A nanobody against a DUF6362 domain-containing protein

This site on a DUF6362 domain-containing protein from Alphaproteobacteria confronts a binder with two kinds of chemistry. Its helices present aliphatic and aromatic side chains among charged ones, while an adjoining loop offers acidic residues and exposed backbone groups. The structures and outcomes described here are all predictions from a model, and none has been checked by experiment.

Target sequence: MPKRKWDAPAVAKRMEEAANTMKRLPEDGVRPRGHSSSWPPFLREYWESYGMQDVKVRLGPPTPDAIDRMDEALSWLHTLEPDQAKLVWLRAEKVPWKFIMAQLGVCRETARQRYLIAMATLSAKLNQQKNA

Starting nanobody (VHH): QVQLQESGGGLVQAGGSLRLSCAASGTTFLRSAFGWYRQAPGKEREFVAAIGNFDFINYADSVKGRFTISRDNAKNTVYLQMNSLKPEDTAVYYCAVQRGAYFNPDRYAYWGQGTQVTVSS

Predicted complex (target, then binder):
Amino acid sequence: MPKRKWDAPAVAKRMEEAANTMKRLPEDGVRPRGHSSSWPPFLREYWESYGMQDVKVRLGPPTPDAIDRMDEALSWLHTLEPDQAKLVWLRAEKVPWKFIMAQLGVCRETARQRYLIAMATLSAKLNQQKNA
Amino acid sequence: QVQLQESGGGLVQAGGSLRLSCAASGTTFLRSAFGWYRQAPGKEREFVAAIGNFDFINYADSVKGRFTISRDNAKNTVYLQMNSLKPEDTAVYYCAVQRGAYFNPDRYAYWGQGTQVTVSS
Repeated sequence: MPKRKWDAPAVAKRMEEAANTMKRLPEDGVRPRGHSSSWPPFLREYWESYGMQDVKVRLGPPTPDAIDRMDEALSWLHTLEPDQAKLVWLRAEKVPWKFIMAQLGVCRETARQRYLIAMATLSAKLNQQKNA
Repeated sequence: QVQLQESGGGLVQAGGSLRLSCAASGTTFLRSAFGWYRQAPGKEREFVAAIGNFDFINYADSVKGRFTISRDNAKNTVYLQMNSLKPEDTAVYYCAVQRGAYFNPDRYAYWGQGTQVTVSS
């Protein structure tokens, strides 16, 4: 029996971990001045609500190992078509389906189906690398 | 430290095209989101376009259909292709980078030095 396969739940867990790690990265630089928001309204609405929990303060910066796992997960997403990668990432951030539907212009069932196809595609690509 | 170097600005006649480049170093490109802003004399700096990881792209209404933002992860470079240029596009264009999958102007960013674009009648 193959002992290691990337099934969709395992891949989803790694993507969620990567999204959480990215939120914990140190913030530095200079704030823009006199700028209006340029985010699509649906992401701004979600992000402002989610950002109220300041995850960085509670957990501190990520470990080097967590950053390495995040970088690996990001590299996996770049093997997908951009639309698939976006969808996987939005779900890894737990963006509610109602916002994803608005972005894609499709019903919830179609959005979920596209997500499941993207996850299956990614899982298949990862298992092919392991079987080489 | 993060360094951004804009290039490709210059003088062009209305209706013409320019391609701006922003070369990034000192950051992991795959962890980064980029934005282009511009500032005309006597005006506030305004958003032009943003590109996140996975080609998550947004444009200001004033440039939609004329400008195209893109990124080349192999060259660590972001581009702004500006077509059908108008005199009102005259400004200093700035590249900015943030860590994250999306560019959010309400968060801290590293800024480039800017490149001048001048569109004559």

Numbering is sequential along each chain and follows no antibody scheme. Initially, the binder's CDR1 and CDR2 face the helices, and CDR3 reaches from them along the target's loop. Each step mutates the running best, beginning with the starting nanobody.

Step 1 is F54->H + Y108->L. In simulations of the complex, this variant is predicted to bind far less favorably than the running best. Binder F54 had nestled among target L74, L77, H78, A85, K86 and W89, while binder Y108 lay along the target loop from E27 to R31. The variant cannot be placed reliably. A polar imidazole may suit that largely hydrophobic pocket poorly, but the two effects cannot be separated.

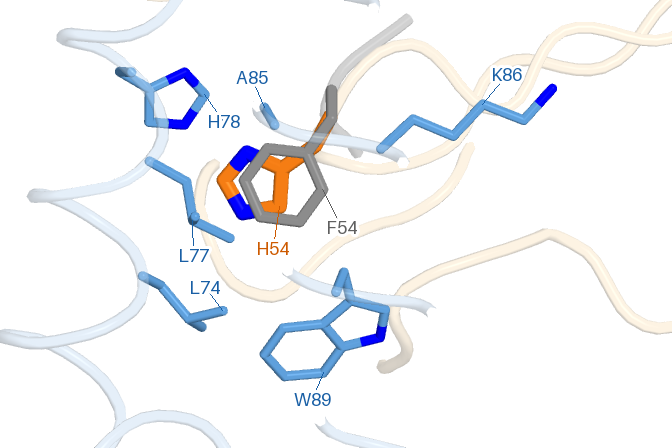
F54->H among target L74, L77, H78, A85, K86 and W89, with the old side chain gray, the new one orange and target residues blue. Only one of the repeated predictions is pictured each time, with dashes for its possible hydrogen bonds; a bond that most other predictions lack is treated as absent in the text.

Introduced in step 2, L30->I + R107->Y is a predicted setback for binding. Isoleucine keeps the contact with target H78 and adds target L74. Tyrosine rests against target E27 but cannot form arginine's salt bridge to it, a loss that plausibly outweighs the added packing.

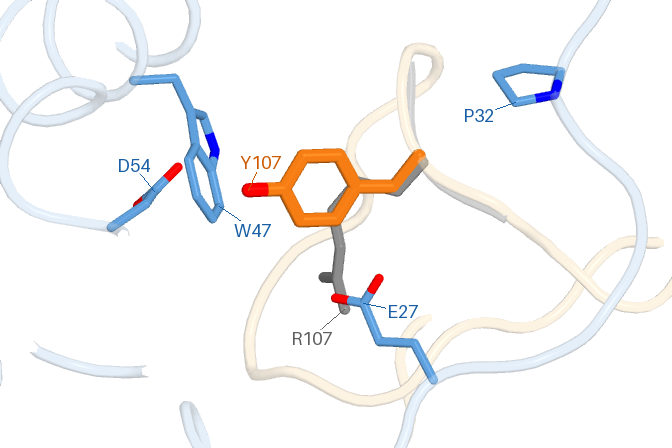
R107->Y with target E27, P32, W47 and D54.

With F56->K + Y102->N in step 3, predicted binding weakens sharply, and no dependable arrangement emerges. Binder Y102 had touched target W39 and L90 and hydrogen-bonded to target E93, a span that asparagine is probably too short to cover. Lysine may also be repelled by target K86, against which the phenylalanine lay.

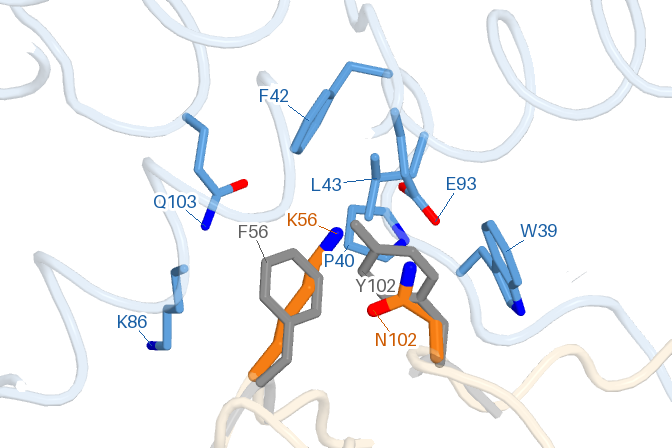
F56->K + Y102->N laid onto the earlier pose, with target W39, L43, K86 and E93.

In step 4, the F56->I + R99->E variant is modelled to bind much less favorably than the running best. Binder F56 had contacted target K86, and binder R99 had leaned on target L25 while hydrogen-bonding to the backbone of target P26. The new geometry is uncertain, but glutamate would likely forfeit that bond and bring negative charge toward the acidic loop.

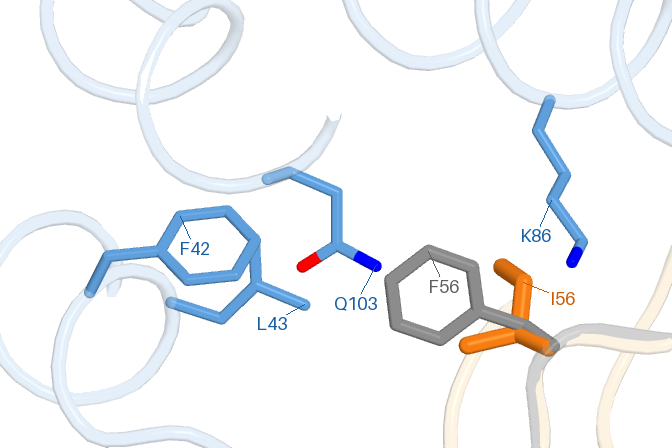
F56->I superimposed on the earlier pose, with target F42, L43, K86 and Q103.

Step 5 introduces R31->G + Y102->E, a computed setback for binding. Binder R31 gives up its packing against target M70 and its salt bridge to target D71, leaving a glycine that only grazes target M22 and L74. Binder E102 retains target W39 but loses target L90 and E93, the latter perhaps through repulsion between carboxylates. The binder also shifts on the target.

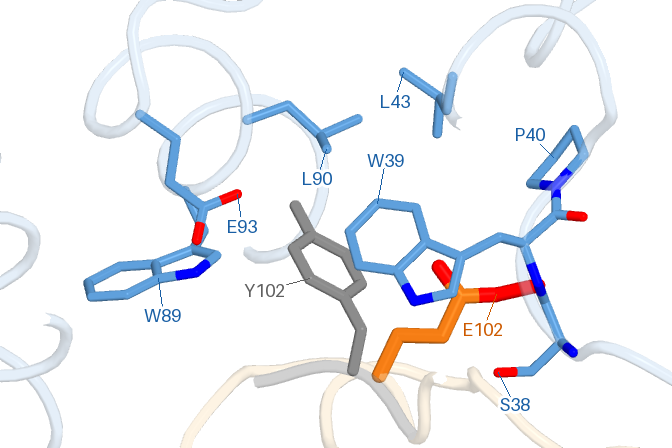
Y102->E with target W39, L43, W89, L90 and E93.

With F54->T + F103->M in step 6, modelled binding weakens greatly, and the binder's position is unresolved. Binder F103 had hydrogen-bonded to target W39 through its backbone, which methionine could in principle also do. The likelier cause is therefore the small, polar threonine replacing the ring between target L77 and W89.

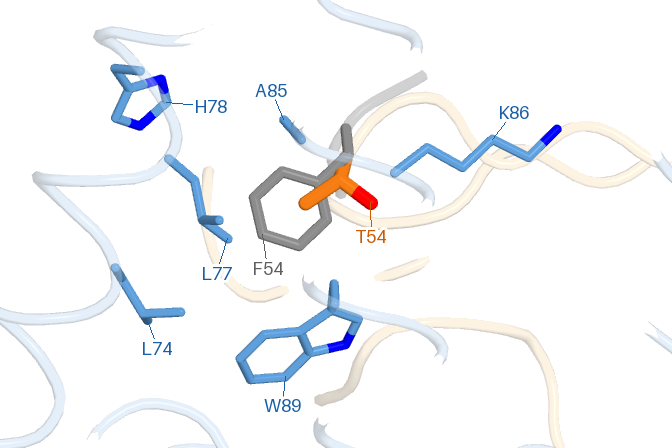
F54->T among target L74, L77, H78, A85, K86 and W89.

In step 7, the F56->L + D106->A variant is predicted to bind less favorably than the running best. Leucine still meets target K86. Alanine loses the aspartate's salt bridge to target R44 and its backbone hydrogen bond to target R31, and binder Y102 no longer hydrogen-bonds to target E93. These polar losses may account for the decline.

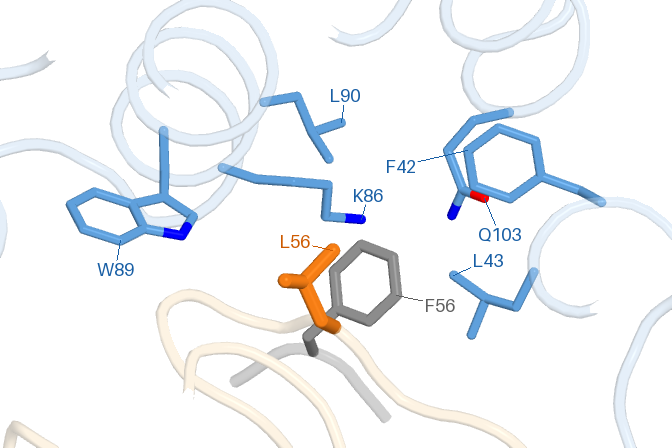
F56->L with target K86, W89 and L90.

Introduced in step 8, F54->Q + D106->E is predicted to be a large setback for binding, with no trustworthy placement of the binder. Glutamate preserves the charge that paired with target R44, although with a longer reach. Glutamine is the more drastic change, offering an amide to the helical pocket where a phenyl ring had fitted.

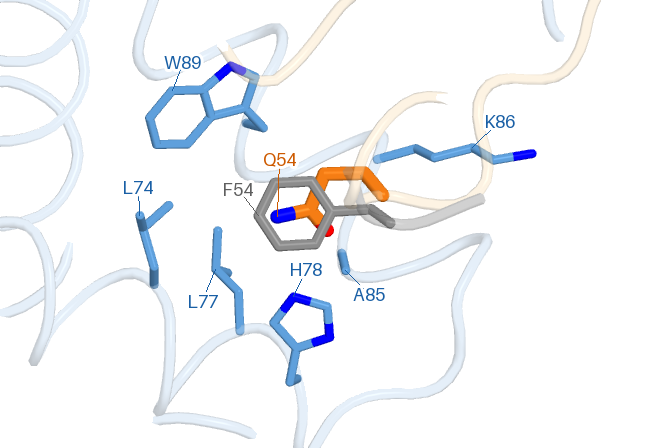
F54->Q laid onto the earlier pose, with target L74, L77, H78, A85, K86 and W89.

With F54->L + F56->Y in step 9, computed binding weakens severely. Both phenylalanines had touched target K86, and their replacements cannot be located with confidence. Since tyrosine keeps a ring and leucine remains nonpolar, the result suggests that hydrophobicity alone is insufficient at binder position 54, though the added hydroxyl could also contribute.

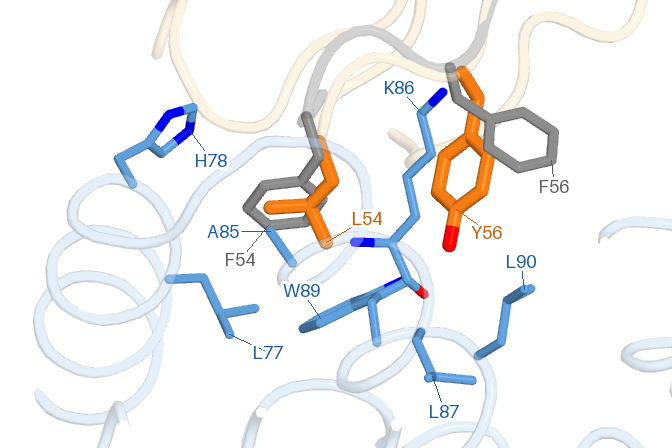
F54->L + F56->Y superimposed on the earlier pose, with target L77, H78, K86, W89 and L90.

In step 10, the F54->L + F56->T variant is predicted to bind far less favorably than the running best, and its contacts are again undetermined. Threonine removes the ring beside target K86. A similar outcome with a different partner mutation points toward the shared leucine, which may underfill the pocket beside target W89.

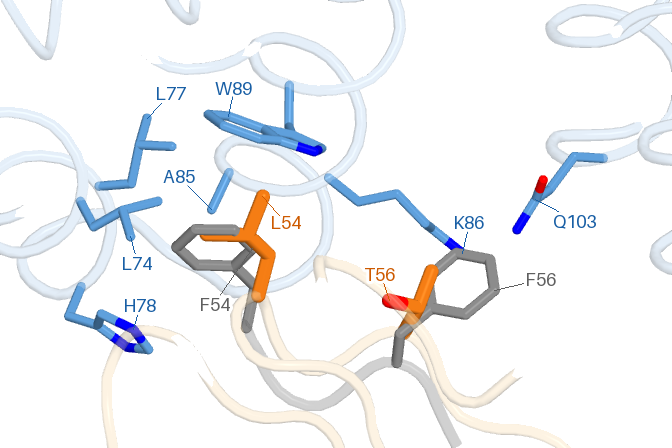
F54->L + F56->T with target L74, L77, H78, A85, K86 and W89.

Step 11 introduces D106->G + Y108->P, a predicted improvement for binding. Glycine keeps the backbone hydrogen bond to target R31 and sheds both the salt bridge to target R44 and a close approach to the like-charged target E48. Proline contacts target E27, G29 and R31 but lacks the former backbone hydrogen bond to target E27. Relieved repulsion or a better CDR3 conformation might explain a gain despite these losses. Both mutations are carried forward in the new running best.

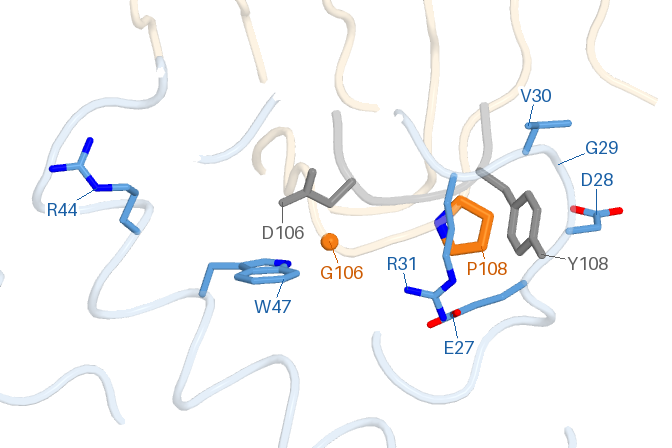
D106->G + Y108->P with target E27 through R31, R44 and W47.

With F54->W + F56->G in step 12, binding is expected to weaken sharply. Tryptophan still touches target L77, A85 and W89 but loses target H78 and K86, suggesting that the larger ring seats differently. Glycine abandons the packing against target K86, W89 and L90 that binder F56 makes in the running best. A new hydrogen bond from binder N73 to target H78 does not compensate.

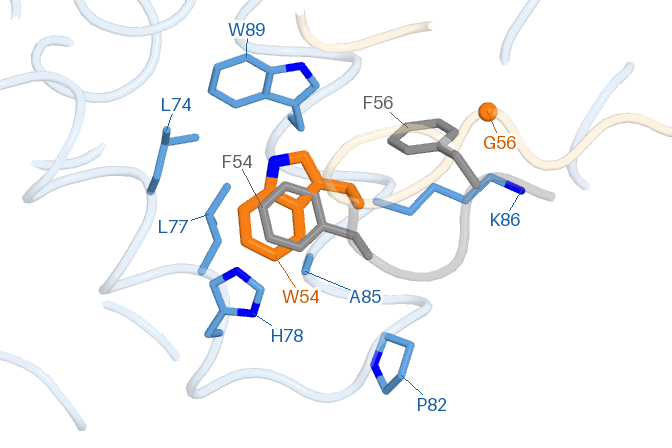
F54->W + F56->G with target L77, H78, A85, K86 and W89.

In step 13, the L30->E + P108->S variant is modelled to bind about as favorably as the running best, and is not adopted. Binder L30 had only brushed target L74 and H78, while binder P108 lay against the target loop. Neither replacement holds a persistent contact, which suggests that these side chains contribute little here.

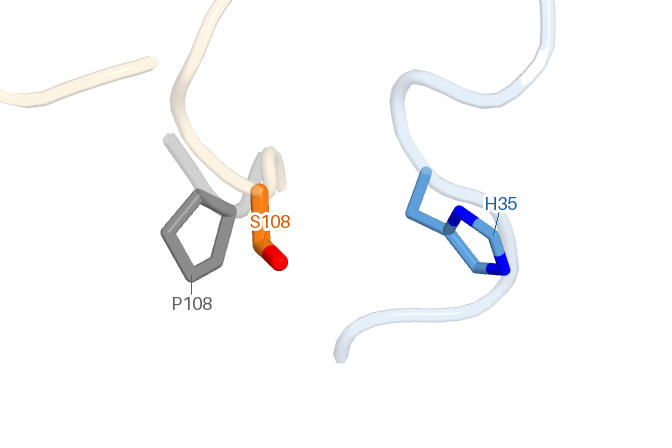
P108->S with target H35, the old binder laid onto the new pose.

Introduced in step 14, R107->K + Y110->K is computed to be a roughly neutral change for binding, and the running best stands. Binder K107 preserves the salt bridge to target E27, and binder K110 replaces tyrosine's hydrogen bond to target D28 with a salt bridge. Each carboxylate keeps a partner, which probably explains the tolerance.

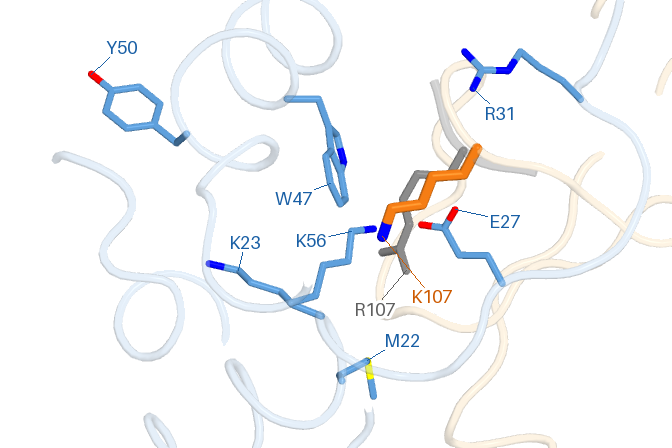
R107->K with target K23, E27, R31 and K56.

With N53->L + P105->R in step 15, predicted binding improves, and both mutations are kept. Asparagine had only skimmed target H78, and leucine lightly touches target M22, L74 and H78. Arginine loses proline's contact with target W39 and sits near the like-charged target R44, so the direct contacts do not readily explain the gain. It may arise elsewhere, as binder R31, Y102 and R107 gain packing against target M22, P40 and E27, respectively.

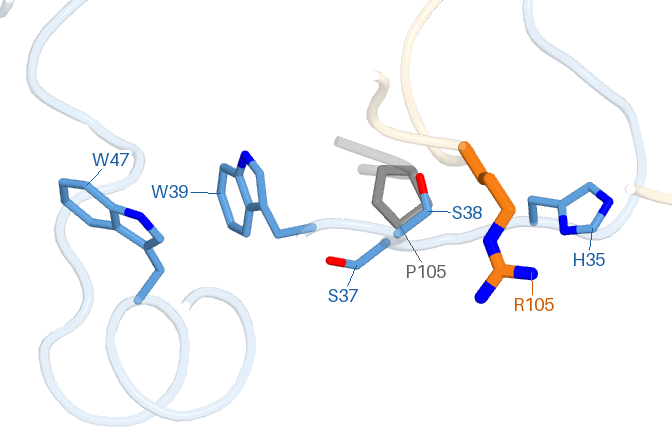
P105->R with target H35, S37, S38, W39 and W47.

The best design overall carries N53->L + P105->R + D106->G + Y108->P. It is predicted to bind far more favorably than the starting nanobody, and its interface is modelled with confidence.

Final sequence: QVQLQESGGGLVQAGGSLRLSCAASGTTFLRSAFGWYRQAPGKEREFVAAIGLFDFINYADSVKGRFTISRDNAKNTVYLQMNSLKPEDTAVYYCAVQRGAYFNRGRPAYWGQGTQVTVSS

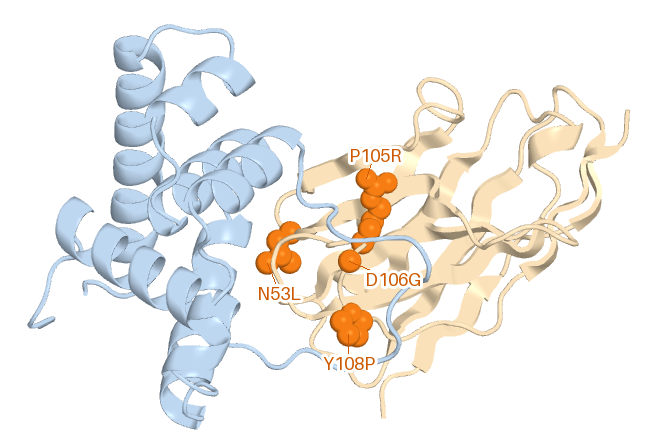
The whole final complex, with the target pale blue, the binder pale orange and side chains that differ from the start as orange spheres.

Because all mutations come in pairs, preferences at single positions are inferences. Against the helices, the predictions favor phenylalanine at binder position 54, in the pocket lined by target L77, H78, A85, K86 and W89. Every variant with a smaller, more polar or larger residue there fares far worse. They also favor retaining the aromatic binder F56 against target K86 and L90, the ring and hydroxyl of binder Y102 between target W39 and E93, and the long, cationic binder R31 at target M70 and D71.

Along the loop, the predictions favor cations or hydrogen-bond donors facing target P26, E27 and D28: in the binder, arginine at 99, arginine or lysine at 107, and tyrosine or lysine at 110. Binder G106, A109 and W111 add hydrogen bonds to target R31 and V30, although the latter two binder positions are never varied. The binder pairs G106 with P108 and L53 with R105 are favored, while binder positions 30 and 108 appear to allow some latitude. The changes to avoid are stripping the rings that face the helices, placing acidic residues near the target's carboxylates, and breaking the salt bridges to target E27 and D71.